The target was a YCII-related domain-containing protein from Cyanophyceae.

Target sequence: MAWFVKLEEGIVTKARFDAVVPEHLAWLAQLERQGHRPVSGYWADRRGCNGDGAGGMLLFWADSWEEADALVRQDPLIRHGCVRWTLHAWTTVFGSPGAH

Starting nanobody, numbered sequentially along the chain: QVQLVESGGGLVQPGGSLRLSCAASGFAFSKYVMSWVRQAPGEGFEWVSSISEDGTTFDGDSAKGRFTTSRDDAKNTLYLQMSNLQPEDTGVYYCATAEIPPDHPLTVSWGQGTQVTVSS

Predicted starting complex, target first:
Amino acid sequence: MAWFVKLEEGIVTKARFDAVVPEHLAWLAQLERQGHRPVSGYWADRRGCNGDGAGGMLLFWADSWEEADALVRQDPLIRHGCVRWTLHAWTTVFGSPGAH
Amino acid sequence: QVQLVESGGGLVQPGGSLRLSCAASGFAFSKYVMSWVRQAPGEGFEWVSSISEDGTTFDGDSAKGRFTTSRDDAKNTLYLQMSNLQPEDTGVYYCATAEIPPDHPLTVSWGQGTQVTVSS
């Protein structure tokens, strides 16, 4: 079991990205119910790799790399081609996500 | 207070048609991307279609060729015209809006949903 981080950059127009956001938030709520403890946000400066889309980060708990990879591939932003993304196993050096 | 109220659902036979409406209030409706999202029994949420502030539509795979999304900004109303309905289209249909403004917090609102049942 570990923390995982998905980094993402929007690669579609703002309107196209925003259209998928309701389904994306419903998916995050499902992750929470399943015990994956998601912490999600978007960059406050709204920078994406290619300009127009939102970029952000999802931190979550999973049993293995294989589970984490399978979970993020169900993200509507990924399924609908709205983002470019990377996934990382994350080792805490200081603090704890959602523990404060 | 933001309100989204769906209506127009019901029981139809396969191949039938329905028109759903979503009455919006409490925000600048004309400035927002509006979406239809559905949930079938025992399933997760599925994006159906959306329409941007300028009238451009985006359709999910389930909507292509069968459903048409439109908006009437003078009436603050979102529409979904559904045709050739099949049993797989059964579910609760929600009106939703979410926008990430450049200088404001995320705006997210959902309606209560309207039931669509397609059965012979």

All structures and changes in binding described here came from computation, not experiment.

The first step introduced A98L and P101T into the binder's CDR3, and the variant was predicted to lower affinity. Ala98 had nestled against the target's Val21 and Pro22, while Pro101 only grazed target Arg46. The variant could not be placed reliably. Leucine may have crowded the helix, or losing proline may have slackened the loop. The starting design remained the reference.

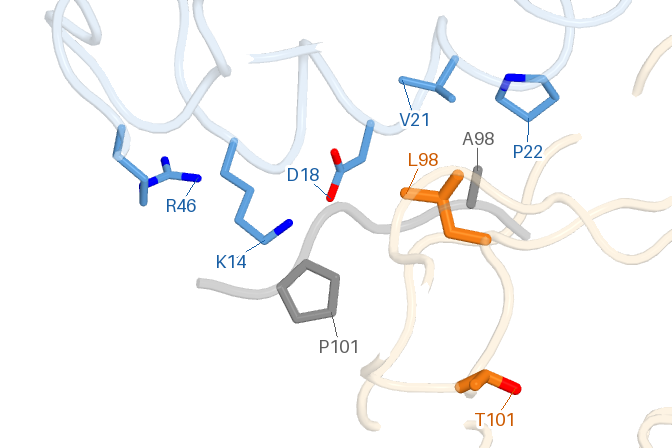
A98L and P101T near target Lys14, Asp18, Val21, Pro22 and Arg46, with old side chains gray, new ones orange and target residues blue. Dashes in these pictures mark polar contacts in a single prediction; the text goes by what most predictions agree on, which may be fewer bonds.

For A96S with L106R, both in CDR3, the computed binding outlook was strongly negative. Ala96 had rested on target Pro22, and Leu106 against target Val21, Leu25 and Tyr42, with a backbone hydrogen bond to that tyrosine. No dependable binding mode remained. Both mutations put polar groups against largely nonpolar surface, where shedding water was probably costly.

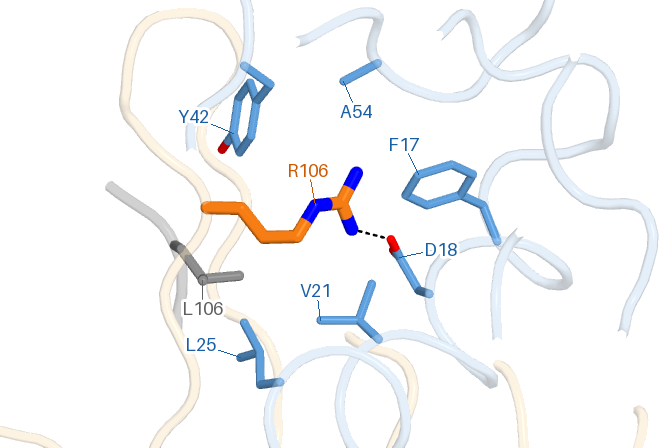
L106R near target Val21, Leu25 and Tyr42.

Provided T107F was present in CDR3, the binder's hold was predicted to tighten. Neither threonine nor phenylalanine touched the target consistently, so the contacts did not explain the gain, though an effect on loop shape was possible. This variant became the reference.

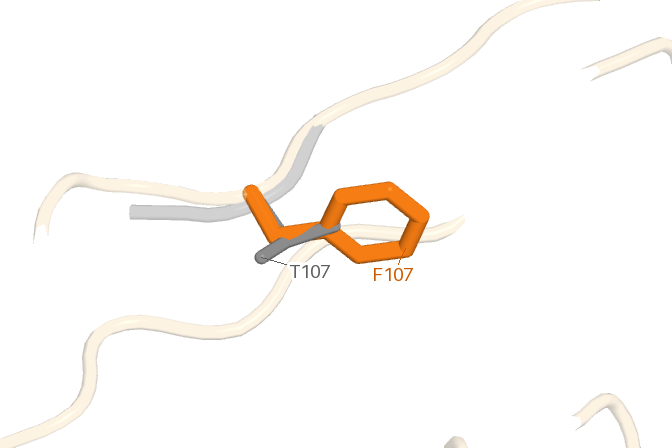
T107F, with no target residue close enough to draw.

Once V33T and S35K in CDR1 and S52T in CDR2 were introduced, the modelled binder bound far more loosely, with no clear placement. Val33 had covered target Ala15 and Ala19, Ser35 had hydrogen-bonded to the Ala19 backbone, and Ser52 had skimmed Ala15. Alanines let a partner approach a helix closely, so a long, charged lysine may not have fitted.

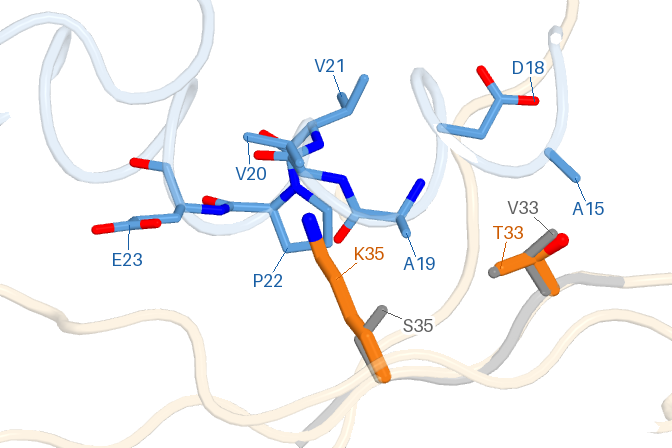
S35K and V33T near target Ala15 and Ala19, laid onto the reference pose.

The next step, F58A in CDR2 with L106I in CDR3, was predicted to reduce affinity sharply. Phe58 had lain against target Ala15 and Arg16, and Leu106 against target Leu25. The variant's position was uncertain. Removing the aromatic ring probably sacrificed buried surface, although isoleucine's different branching could also have mattered.

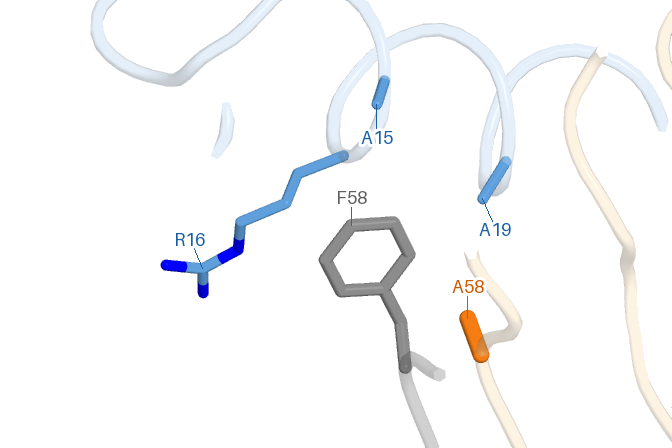
F58A near target Ala15, Arg16 and Ala19.

With H104W and L106Y in CDR3, the predicted outlook was negative. Tryptophan only brushed target Tyr42, as histidine had, and tyrosine took over leucine's contact with target Leu25. The larger rings found no new partners, so their bulk apparently brought no benefit.

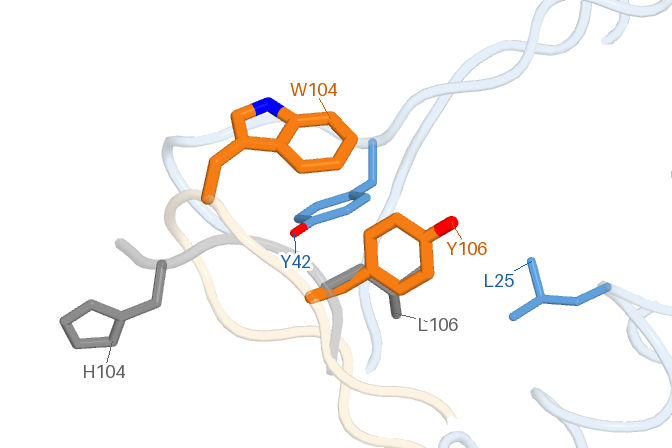
H104W and L106Y near target Leu25 and Tyr42.

With P102W in CDR3, the binder's hold was expected to stay about the same. Proline had made a glancing contact with target Ala44, whereas tryptophan leaned on target Arg46. Aromatic rings often pair well with arginine, but this contact brought no clear advantage, and the reference was unchanged.

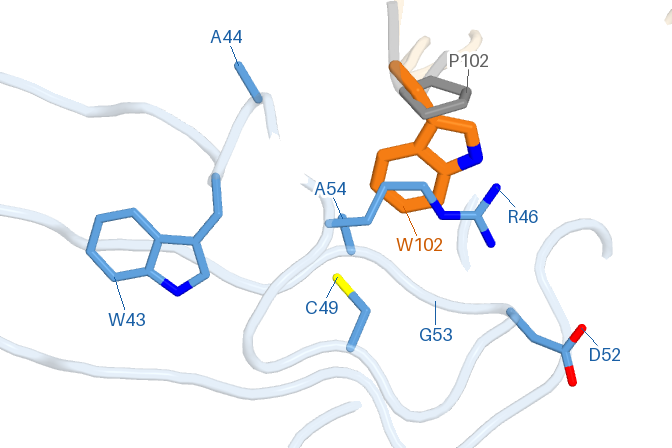
P102W near target Ala44 and Arg46.

Once S35P in CDR1 and S50P in CDR2 were made, predicted binding was much looser, and no convincing complex emerged. Both serines had met target Ala19, Ser35 through a hydrogen bond. Proline lacks both the hydroxyl and a backbone NH, so it may have removed that bond and distorted the binder's strands.

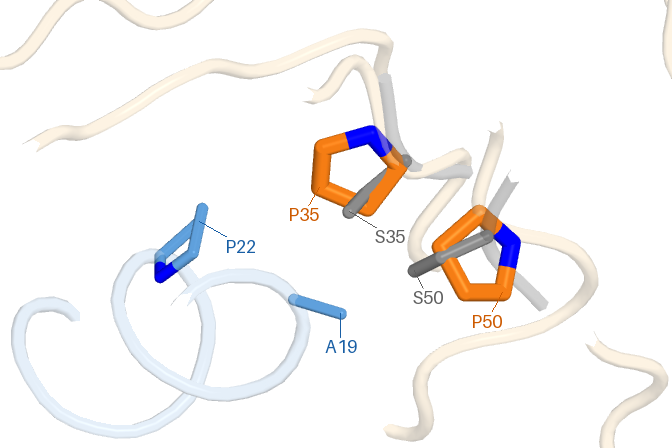
S35P and S50P near target Ala19 and Pro22.

The CDR3 pair E99D and H104K was predicted to enhance affinity. The shorter Asp99 kept glutamate's salt bridge to target Lys14, though it lost the packing there and sat near the like-charged target Asp18. Lys104 made a backbone hydrogen bond to target Tyr42, which histidine had only brushed. That bond may have outweighed the repulsion, but neither mutation was tested alone. Both entered the reference.

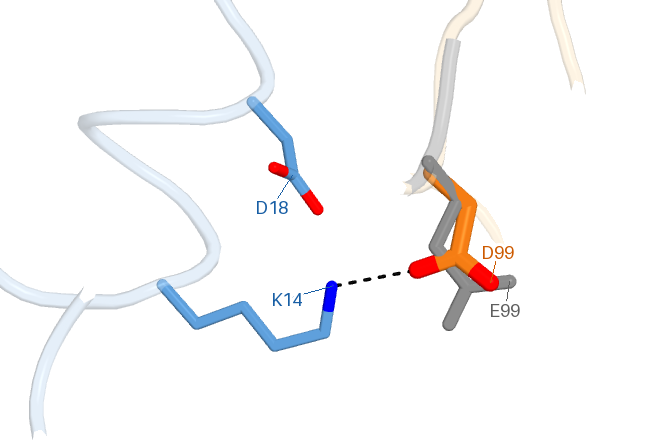
E99D near target Lys14 and Asp18.

For Y32F, E53D and D103G, one in each CDR, the computed outlook was neutral. Binder position 32 had no lasting target contact either way, and Asp53 lost glutamate's faint touch on target Ala15. Gly103 preserved the hydrogen bond to target Ala44, which joined two backbones and needed no side chain. The reference stayed.

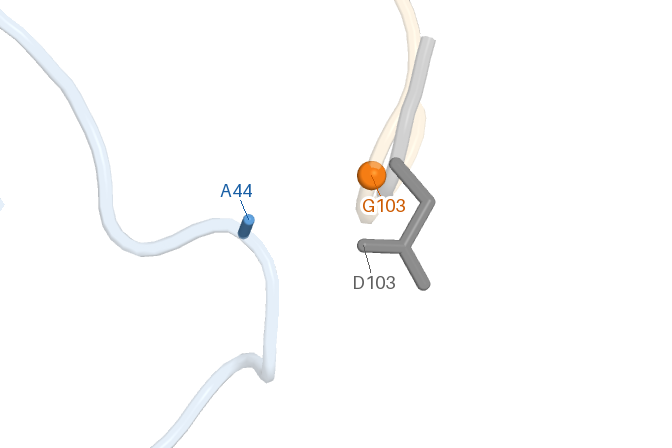
D103G near target Ala44.

With A98P and D103L in CDR3, the hold was predicted to loosen greatly. Pro98 added target Asp18 to alanine's contacts, and Leu103 packed against target Ala44 while keeping the backbone bond. The binder's Trp47 also gained contacts with target Ala19 and Val20. However, binder Ile100 lost its backbone hydrogen bond to target Lys14, suggesting a shift in the loop that extra contacts could not offset.

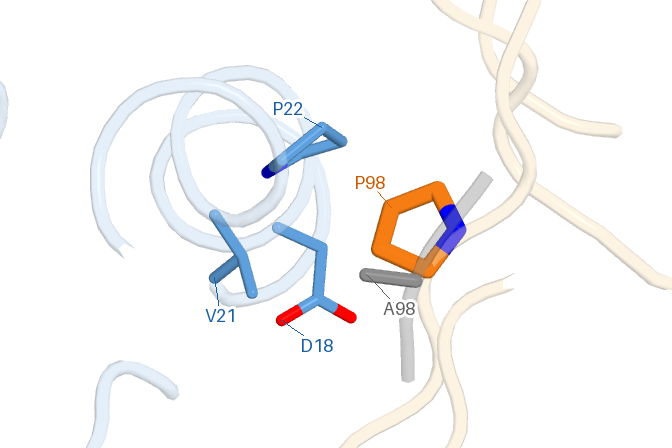
A98P near target Asp18, Val21 and Pro22.

Once K31L was placed in CDR1, the binder was computed to bind far more loosely, without a trustworthy pose. Lys31 had made no persistent contact with the target, so the contacts left this loss unexplained.

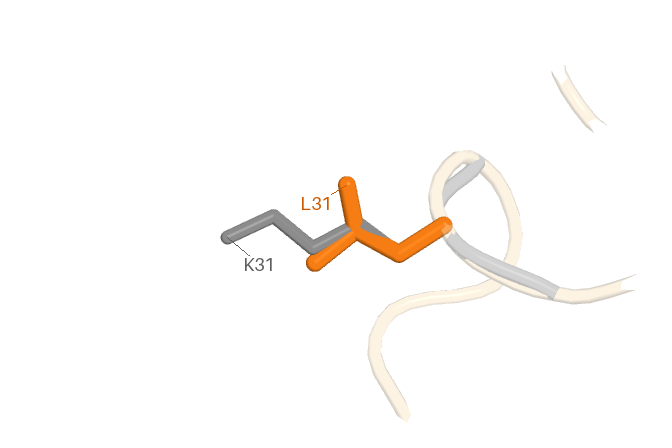
K31L laid onto the reference pose, with no target residue close enough to draw.

The CDR3 combination of I100P and V108I was predicted to lower affinity greatly. Ile100 had reached target Phe17, Val21, Tyr42 and Ala54 and formed a backbone hydrogen bond to target Lys14. Proline kept Val21 and Tyr42 and gained Asp18, but lost the rest. Ile108 added target Pro22 to valine's Leu25 contact, and binder Trp47 touched target Ala19. The lost bond and shallower packing at position 100 seemed the likelier cause.

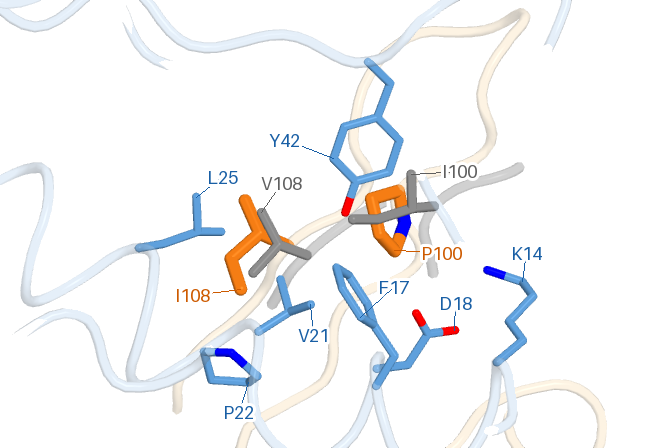
I100P and V108I near target Lys14, Phe17, Val21, Pro22, Leu25 and Tyr42.

For S35R in CDR1 with L106V in CDR3, the modelled outlook was very poor, and the binder's placement was unresolved. Arginine was probably too large for serine's spot beside the target's Ala19 backbone. Valine may also have fallen short of target Leu25, which leucine had reached.

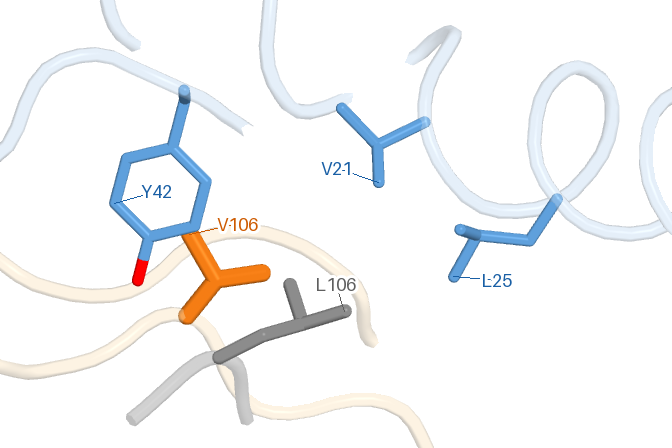
L106V near target Val21, Leu25 and Tyr42, laid onto the reference pose.

Given S50R and E53S in CDR2 and L106K in CDR3, the hold was expected to slacken severely. Ser50 had sat against target Ala19 and Leu106 against target Leu25, while Glu53 scarcely met target Ala15. No reliable complex was found, plausibly because long, charged side chains now faced two nonpolar sites.

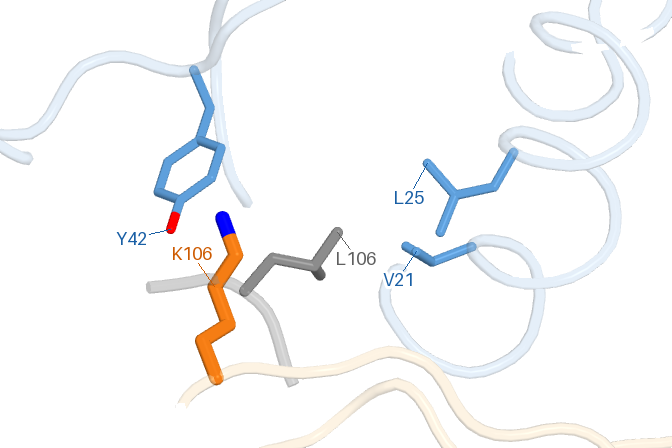
L106K near target Val21, Leu25 and Tyr42, laid onto the reference pose.

Once E53D and D54E in CDR2 and D103G in CDR3 were introduced, the binder was predicted to bind more tightly. Neither Asp53 nor Glu54 held a target contact, Gly103 retained the backbone bond to target Ala44, and binder Trp47 gained packing against target Ala19. E53D and D103G had been neutral alongside Y32F, so the difference may have come from adding D54E or keeping Tyr32, but the contacts did not settle it. All three mutations were kept.

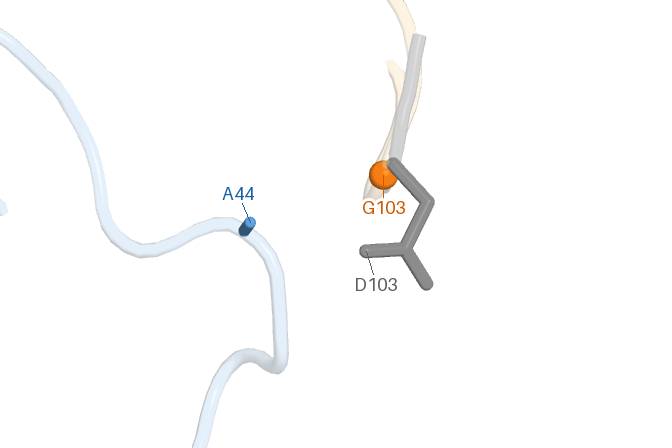
D103G beside target Ala44.

This variant was the best overall, predicted to bind far better than the start and with a confidently modelled interface. It carried E53D, D54E, E99D, D103G, H104K and T107F.

Final sequence: QVQLVESGGGLVQPGGSLRLSCAASGFAFSKYVMSWVRQAPGEGFEWVSSISDEGTTFDGDSAKGRFTTSRDDAKNTLYLQMSNLQPEDTGVYYCATADIPPGKPLFVSWGQGTQVTVSS

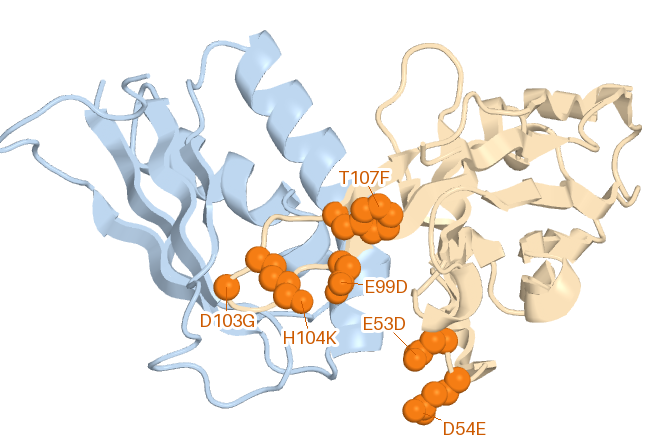
The final complex, with the target pale blue, the binder pale orange and side chains differing from the start as orange spheres.

The predictions favored a close, largely nonpolar fit along the target's helical stretch from Lys14 to Ala26. On the binder, that meant small residues at 35, 50, 96 and 98, including a hydroxyl at 35 for the target's Ala19 backbone. Aliphatic Val33, Ile100, Leu106 and Val108 and aromatic Phe45, Trp47, Phe58 and Trp110 supplied the surrounding packing, although Phe45, Trp47 and Trp110 were never varied. The models also favored an acid at binder position 99 for target Lys14, and a CDR3 backbone able to hydrogen-bond to target Lys14, Tyr42 and Ala44.

They disfavored long, charged side chains at binder positions 35, 50 and 106, new prolines at 35, 50, 98 and 100, and every variant that replaced Leu106, though all of these came with other mutations. The predicted gains arose around a preserved core, and positions without steady contacts still mattered, with the models favoring phenylalanine at 107 and lysine over leucine at 31.